Antibody substitutions at the surface of an Alteromonadales DUF3106 protein

The antibody covered a surface of helices and loops on its target, a DUF3106 domain-containing protein from Alteromonadales, where aromatic and methionine side chains lay among charged and polar ones. Nothing here was measured: the structures were computed, and every outcome was a prediction drawn from the modelled interface.

Target sequence: MKIRFAFLSLFIVVRGAVAASELGPPEGVSEEDWKAYLNLKKDRKAMLKKRFENELRIAPPLPPWKKHPDHQSGSMFWRMGVGEEYLTDYFSVYLKYASDDELKAYKLKYPAPRGWQDWYKEN

Starting antibody Fv: VH: EVQLQESGPGLVQPSQSLSITCTVSGFFLDYHSIHWVRQSPGKGLEWLGVIFTYGRPQYNAAFISRLSISKDNSKSQVFFKMNSLQTNDTAIYFCVRTDRENFIMEYWGQGTLVTVSA VL: DVLMTQTPLSLPVSLGDQASISCRSSQTLVDSDGDNYLEWYLQKPGQSPKLLIYKVSNRFSGVPDRFSGSGSGTDFTLKISRVEAADLGVYYCFQLSYESYTFGGGTKLEIK

Predicted starting complex, target first:
């Protein structure tokens, strides 16, 4: 049974993580499933980068506290479904790929309230 | 099949740090959050924290000053570190996988006993 | 932090009896989406806890329909319509409506 990857998360890519793809599959994972995972991960990264270039750079996403102001940072809304997807596939992506100048302007326009400030601390 | 295996030191002296590694199989850490829960005779079950799919942790407020959770998706490992252990930190420590649809703790490891004794 | 108070601490029963376990939270568990994030777990001796009920009343896959959950806000109940030997163990409620998730103290279901 194949696991669906509907809510792929954006991860900070570390050079060591790229090297880890050369180590082969973790215990209990077939070569076929491992190959499919690496391909999906590569395709997802490319898709998110295209989303930034074609959509998010042009029209920056509202931060979570503006997009869904009724859901505080600790709410279950952000842990699954469309809330989790907004964090992983939109907000995180903008924070990751925007230039330093774009981020500076974005953070000035959208100051982070309590509960969200750590998102700006790491970029 | 989904499995989680905790590996810890067994015995720790007071004031020392605890490190536990949770090794997972049958799924990828990219797609599932992992909780840490402990169980002791005096306090029952205690939720300690979670690491989300996107790599950010969230901690029980009582432990935030001495607890660190991190992971390496490519190694299928989650790392639990707690500083300044005391004897009342003696417990069985579990790592637990969530499902994606309802954020429930559906698969538990066997747990690893950590004893804090002088 | 949200305090979760379970009663009773010990519940002796005969097989076939109805059992009722209460869980009360110090704050409302209604989240911003209108749902209550309250779960019930059973831990049998020597085993890891297993989920029975999530979001107050939804039975997890494979859980018999003799288990039912109810309540809202701060007062929640787990009922077992006809206790079987396999139901013996410690029951825990668990809330995840706040940033620090908390368990109740447990209720031991045991034979009288």
């Amino acid at each position: 049974m194949k696991i669906r990857f509907a809510f792929l998360s954006l991860f900070i890519v570390v050079r060591g993580a790229v090297a880890a793809s050369e180590l082969g599959p973790p215990e209990g994972v077939s070569e076929e499933d491992w190959k499919a995972y690496l391909n999906l991960k590569k395709d997802r990264k490319a898709m998110l980068k295209k989303r930034f270039e074609n959509e998010l750079r042009i029209a920056p996403p509202l931060p979570p506290w503006k997009k869904h102001p009724d859901h505080q940072s600790g709410s279950m809304f952000w842990r699954m479904g469309v809330g989790e997807e907004y964090l992983t596939d939109y907000f995180s992506v903008y924070l990751k790929y925007a230039s330093d100048d774009e981020l500076k302007a974005y953070k000035l326009k959208y100051p982070a309230p309590r509960g969200w400030q750590d998102w700006y601390k790491e970029n | 099949e989904v499995q989680l295996q905790e590996s810890g030191p067994g015995l720790v002296q007071p004031s020392q740090s605890l490190s536990i590694t949770c090794t997972v199989s049958g799924f990828f850490l990219d797609y599932h959050s992992i909780h840490w829960v402990r169980q002791s005779p005096g306090k029952g079950l205690e939720w300690l924290g979670v690491i989300f799919t996107y790599g950010r942790p969230q901690y029980n407020a009582a432990f935030i000053s001495r607890l660190s959770i991190s992971k390496d998706n490519s190694k299928s490992q989650v790392f639990f570190k707690m500083n300044s252990l005391q004897t009342n930190d003696t417990a069985i420590y579990f790592c637990v996988r969530t499902d994606r649809e309802n954020f429930i703790m559906e698969y538990w490891g066997q747990g690893t006993l950590v004893t804090v004794s002088a | 932090d949200v305090l979760m108070t379970q009663t009773p601490l010990s519940l002796p029963v005969s097989l076939g009896d109805q059992a009722s376990i209460s869980c009360r939270s110090s704050q409302t568990l209604v989240d911003s989406d209108g749902d209550n994030y309250l779960e019930w777990y059973l831990q049998k001796p020597g085993q890891s806890p297993k989920l029975l009920i999530y979001k107050v009343s939804n039975r997890f896959s494979g859980v018999p329909d003799r288990f039912s959950g109810s309540g809202s806000g701060t007062d929640f109940t787990l009922k077992i319509s006809r206790v079987e030997a396999a139901d013996l163990g410690v029951y825990y409620c668990f809330q995840l409506s706040y940033e620090s998730y908390t368990f109740g103290g447990g209720t031991k279901l045991e034979i009288k």

Antibody residues carry HC for the heavy chain or LC for the light chain, and all others belong to the target. Numbering runs sequentially along each chain rather than following an antibody scheme.

At the start, CDR-H1 lay against target Trp34, Tyr37 and Lys41. CDR-H2 reached from Arg79, Glu84 and Thr88 across to Asp118 and Trp119. CDR-H3 met Met76 and Arg79, while the light chain covered the stretch from His71 to Met80. Each variant was built on the working design, the best at that point, and compared with it.

The first variant was LC Y98Q, and its predicted effect was positive. Neither the tyrosine nor the glutamine at this CDR-L3 position made a steady contact with the target, so the contacts did not explain the gain. The antibody shifted on the surface, which may point to an indirect effect through the loop. This variant became the working design.

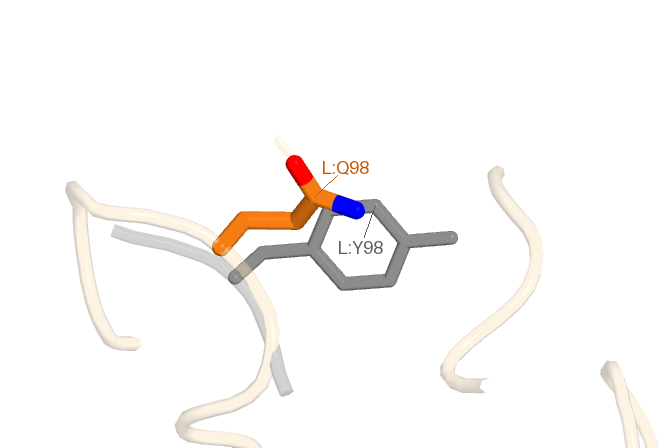
LC Y98Q, with the old side chain gray and the new one orange; target residues, blue in the close-ups, are too distant to appear here. Here and below, any dashes link polar atoms that lie close in one sampled model; only those that persist from model to model count as bonds in the text.

HC F52E, in CDR-H2, had a strongly negative predicted effect. The phenylalanine had rested against target Arg79. The glutamate formed a salt bridge with that arginine, and LC Tyr101 gained a hydrogen bond to it. That looked attractive on paper, but an aromatic ring offers arginine a broad face, whereas a carboxylate must shed water to enter an interface. The charge pair probably could not repay that cost and the loss of the ring.

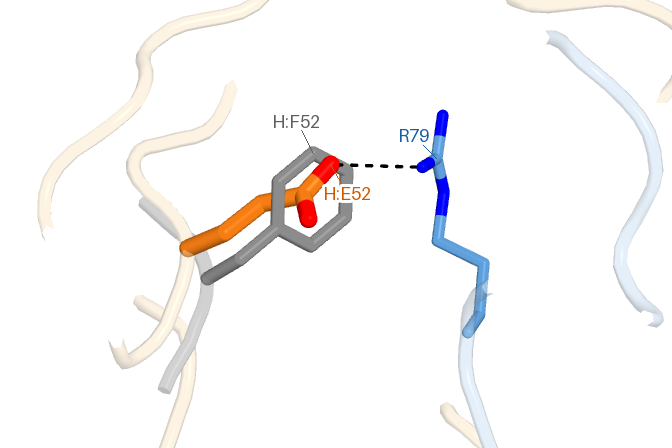
HC F52E beside target Arg79.

For HC Y31R/HC I34V/LC L96I, the predicted effect was negative. HC Tyr31 in CDR-H1 had lain against target Phe11 and Tyr37, but the arginine sat next to the like charge of Arg44. HC position 34 made no steady contact either way, and LC Ile96 kept the leucine's contact with Met76. As the pose shifted, HC Asp30 gained a salt bridge to Arg44, while hydrogen bonds to His71, Ser75 and Arg79 were lost. Charge repulsion was a plausible contributor, though no substitution was tested alone.

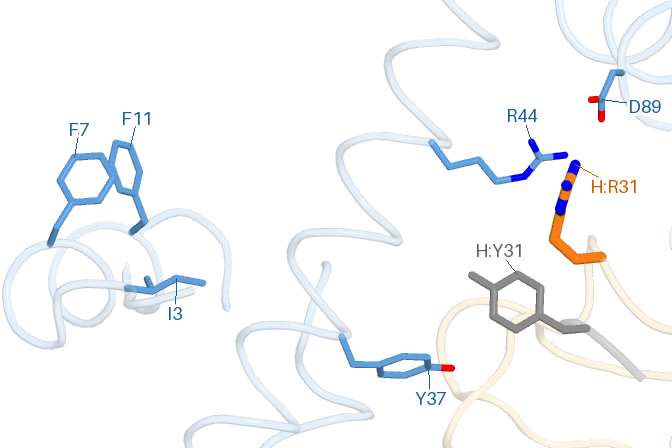
HC Y31R with nearby target residues, including Phe11, Tyr37 and Arg44.

The prediction for HC F28L/LC S32A/LC S97A came out negative. The antibody adopted a different pose, in which CDR-H1 position 28 left target Pro26, Trp34 and Tyr37 for Leu40, Lys41 and Arg44. Alanine could not make the hydrogen bonds that LC Ser32 in CDR-L1 had formed with His71 and Ser75, and the glancing contact of LC Ser97 with Gly74 disappeared too. Disturbing both chains' footholds at once may have let the antibody settle elsewhere.

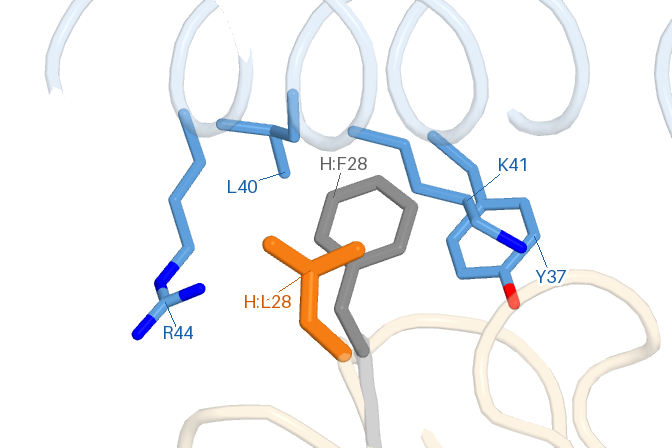
HC F28L near target Tyr37, Leu40, Lys41 and Arg44, with the old antibody superimposed on the new pose.

HC F52I gave a negative predicted effect. Isoleucine still leaned on target Arg79, but the pose moved and LC Asp31 no longer packed against Ser75. The penalty was smaller than with glutamate, suggesting that nonpolar bulk did part of the job and a flat aromatic ring did it better.

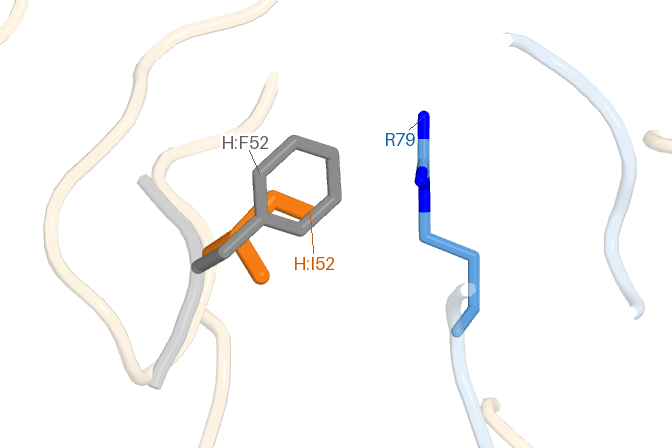
HC F52I beside target Arg79.

With HC F28S/HC D30W/LC S32K, the predicted effect was strongly negative. HC Ser28 lost hold of the patch around target Trp34. HC Asp30 had made a hydrogen bond to Tyr37 and a salt bridge to Lys41, whereas the tryptophan lay on Arg44 and Leu48. LC Lys32 traded the serine's hydrogen bonds for contact with Gln72. The shifted pose brought new contacts for HC Tyr31 and HC Thr53, but these apparently could not replace the well-matched interactions given up.

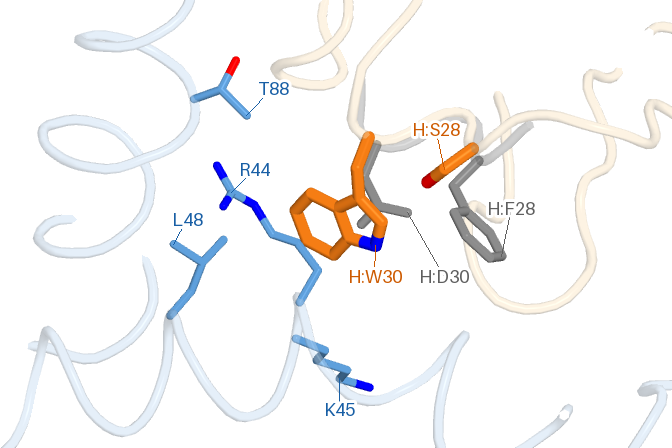
HC F28S/HC D30W near target Arg44, Lys45, Leu48 and Thr88, with the old antibody superimposed on the new pose.

On its own, LC S32E was negative in its predicted effect. The glutamate kept a hydrogen bond to target Ser75 but lost His71. The pose shifted, and neighbouring LC Asp31 let go of Ser75 and the Met76 backbone. A longer acidic side chain next to an aspartate probably disrupted a polar network that the small serine had fitted.

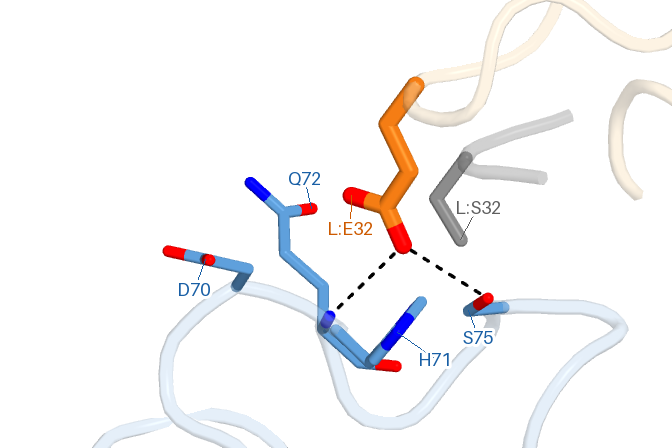
LC S32E with target Asp70, His71, Gln72 and Ser75.

HC F28I had a positive predicted effect. Isoleucine kept the phenylalanine's contacts with target Trp34 and Tyr37 and touched Val29 in place of Pro26. The pose adjusted, costing HC Thr53 its hydrogen bond to Glu84. A compact, beta-branched side chain may have fitted this hydrophobic patch more snugly. Leucine had left the patch earlier, but alongside other substitutions, so the two isomers were never cleanly compared. HC F28I joined LC Y98Q in the working design.

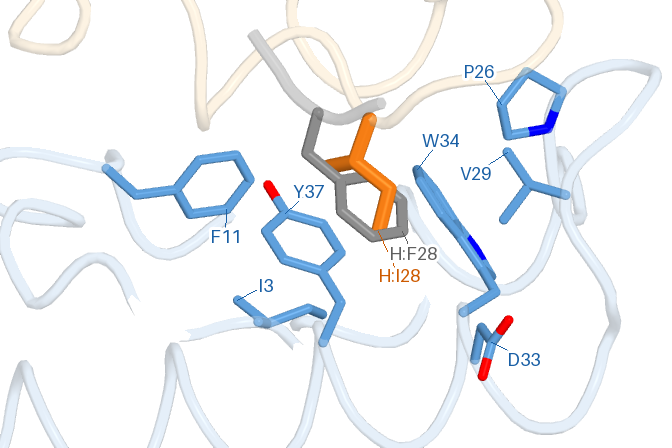
HC F28I among target residues including Pro26, Val29, Trp34 and Tyr37.

The predicted effect of LC Y101F, in CDR-L3, was strongly negative. The tyrosine had only grazed target Arg79, and the phenylalanine packed against it. In the shifted pose, HC Gln58 lost its hydrogen bond to Arg79 and HC Ile28 lost Val29, although CDR-H2 gained contacts with Glu84 and Leu87. The hydroxyl may have supported the polar surroundings of Arg79, but its faint initial contact gave little warning of so large a penalty.

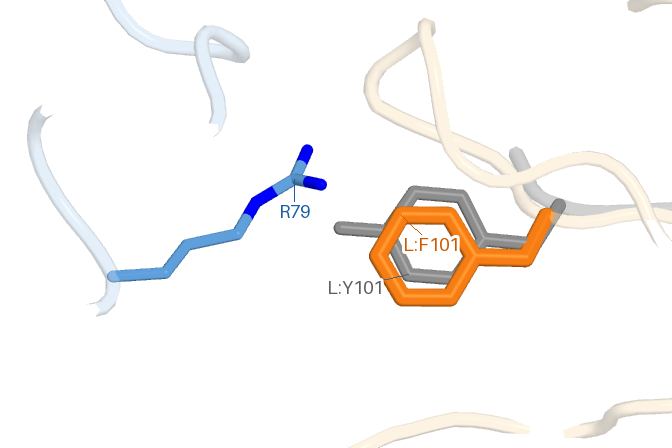
LC Y101F beside target Arg79, with the old antibody superimposed on the new pose.

In CDR-H3, HC F103N produced a negative predicted effect. The phenylalanine had spanned target Met76 and Arg79, while the smaller, polar asparagine reached only Met76. As at HC position 52, Arg79 seemed to prefer an aromatic neighbour.

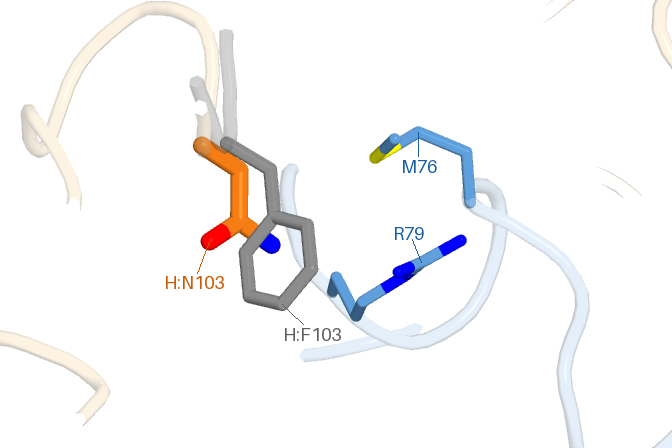
HC F103N with target Met76 and Arg79.

For LC D31L, the prediction was negative. The aspartate had hydrogen-bonded to target Ser75 and the backbone of Met76. Leucine could only rest against Met76, and the loss spread: LC Ser32 gave up its packing on His71 and its bond to Ser75, and LC Glu99 its bond to Ser73. The aspartate probably helped hold the light chain in register with this loop.

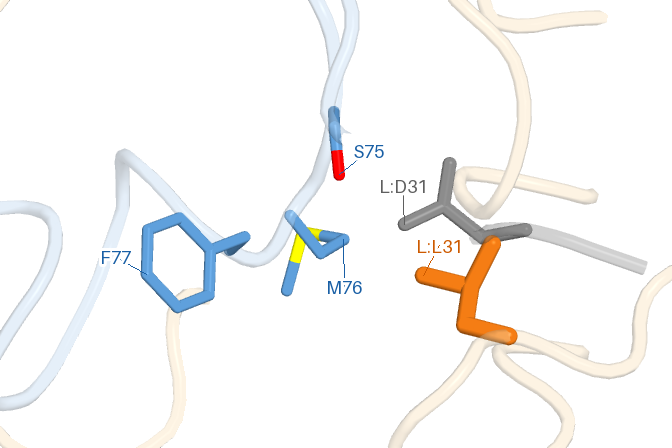
LC D31L with target Ser75, Met76 and Phe77.

HC F52E was then tried with HC Ile28 in place, and the predicted effect was again strongly negative. The salt bridge to target Arg79 and the hydrogen bond from LC Tyr101 both reappeared, this time with a shift in pose. Seeing the same result on a second background strengthened the case for the ring.

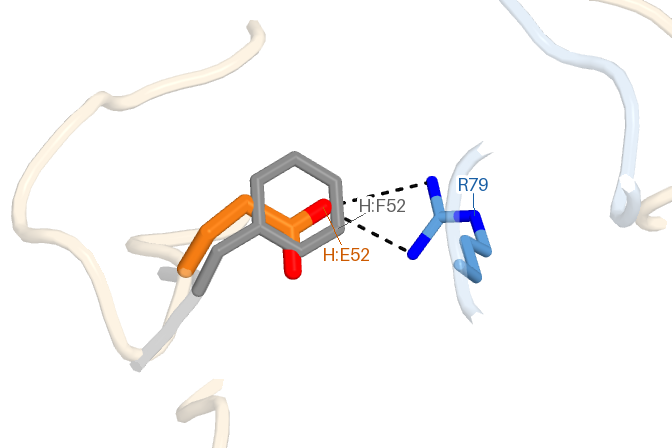
HC F52E and target Arg79.

The combination HC T53Y/HC Q58E/LC E99T had a positive predicted effect. HC Tyr53 lay against target Glu84, which the threonine had by then only brushed. HC Glu58 turned a hydrogen bond with Arg79 into a salt bridge, and LC Tyr101 gained a hydrogen bond to the same arginine. LC Thr99 gave up the bond to Ser73 and scarcely reached Gly74. Contacts of HC Tyr54 with Trp119 and LC Leu96 with Met76 were also lost. Arg79 now had a countercharge while keeping its aromatic neighbours, an appealing explanation, although no single substitution could be credited. All three entered the working design.

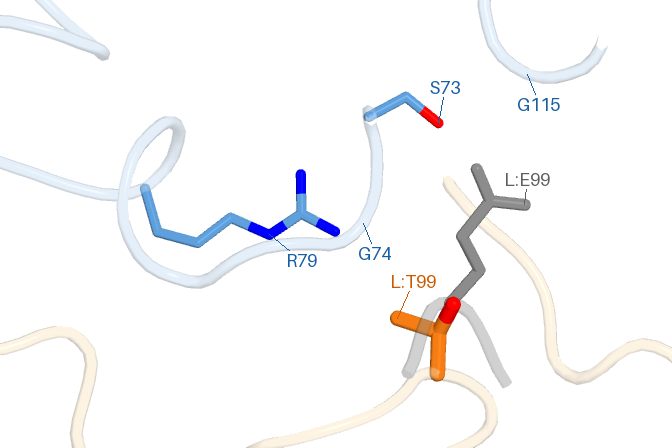
LC E99T with target Ser73, Gly74, Arg79 and Gly115.

HC G26E/HC F52N/HC Y53K carried a strongly negative predicted effect. HC Glu26 retained the glycine's backbone hydrogen bond with target Glu27 and added contact with Gly28, while HC Lys53 replaced packing on Glu84 with a salt bridge. HC Asn52, however, no longer held Arg79, and HC Arg56 lost its bond to the Asp118 backbone. Removing the phenylalanine was the likeliest cause, given the single substitutions there, but the other two could have contributed.

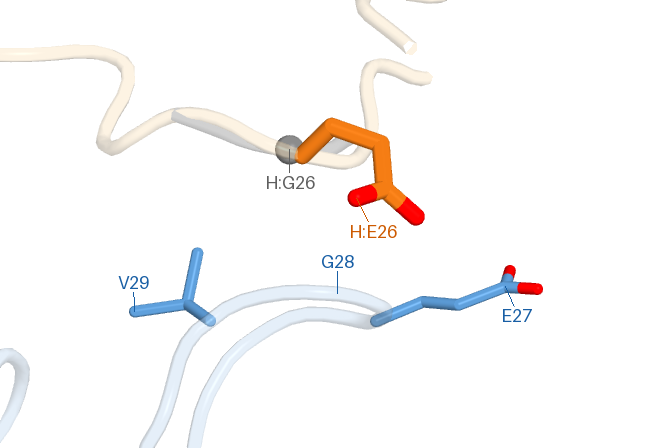
HC G26E with target Glu27, Gly28 and Val29.

For HC Y54D/LC D31G/LC Y37T, the predicted effect was strongly negative. HC Tyr54 had touched target Thr88, LC Asp31 had bonded to Ser75 and Met76, and LC Tyr37 had covered Met76 and Met80. The variant could not be placed reliably on the target, so its contacts could not be read. Removing two aromatic rings and a polar anchor together may have left too little to define a pose.

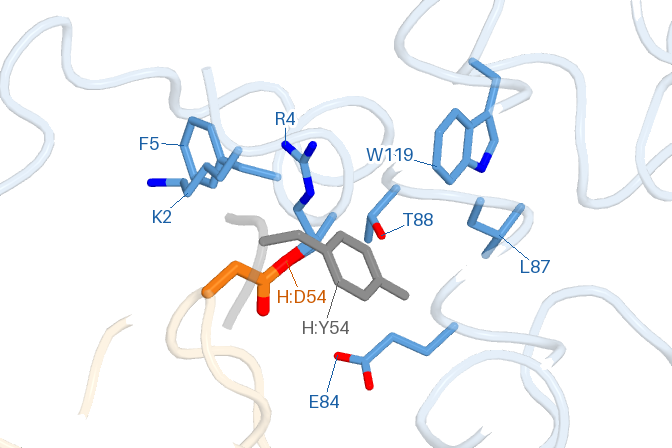
HC Y54D with target residues including Glu84, Leu87, Thr88 and Trp119.

The best design overall carried HC F28I/HC T53Y/HC Q58E/LC Y98Q/LC E99T. Relative to the start, the predicted effect was strongly positive, and the interface was modelled with confidence.

Final antibody Fv: VH: EVQLQESGPGLVQPSQSLSITCTVSGFILDYHSIHWVRQSPGKGLEWLGVIFYYGRPEYNAAFISRLSISKDNSKSQVFFKMNSLQTNDTAIYFCVRTDRENFIMEYWGQGTLVTVSA VL: DVLMTQTPLSLPVSLGDQASISCRSSQTLVDSDGDNYLEWYLQKPGQSPKLLIYKVSNRFSGVPDRFSGSGSGTDFTLKISRVEAADLGVYYCFQLSQTSYTFGGGTKLEIK

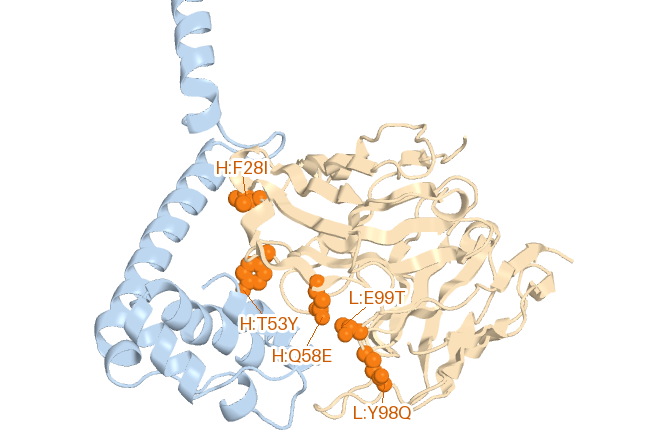
The whole final complex, with the target pale blue, the antibody pale orange and the side chains that differ from the start as orange spheres.

Taken together, the predictions favored an antibody that surrounded target Arg79 with aromatic rings at HC 52 and HC 103 and a tyrosine hydroxyl at LC 101. Glutamate at HC 58, tyrosine at HC 53 and threonine at LC 99 were favored as a set, and glutamine at LC 98 helped without steady contact. The patch of Val29, Trp34 and Tyr37 suited isoleucine at HC 28, with HC Asp30 and HC Tyr31 retained beside it. The stretch from His71 to Met76 preferred the short hydrogen-bonding side chains of LC Asp31 and LC Ser32, with LC Tyr37 kept over the methionines. The predictions argued against trading the rings around Arg79 for polar or aliphatic groups, even to gain a salt bridge, against leucine or long charged side chains in the CDR-L1 network and, more tentatively, against a positive charge next to target Arg44.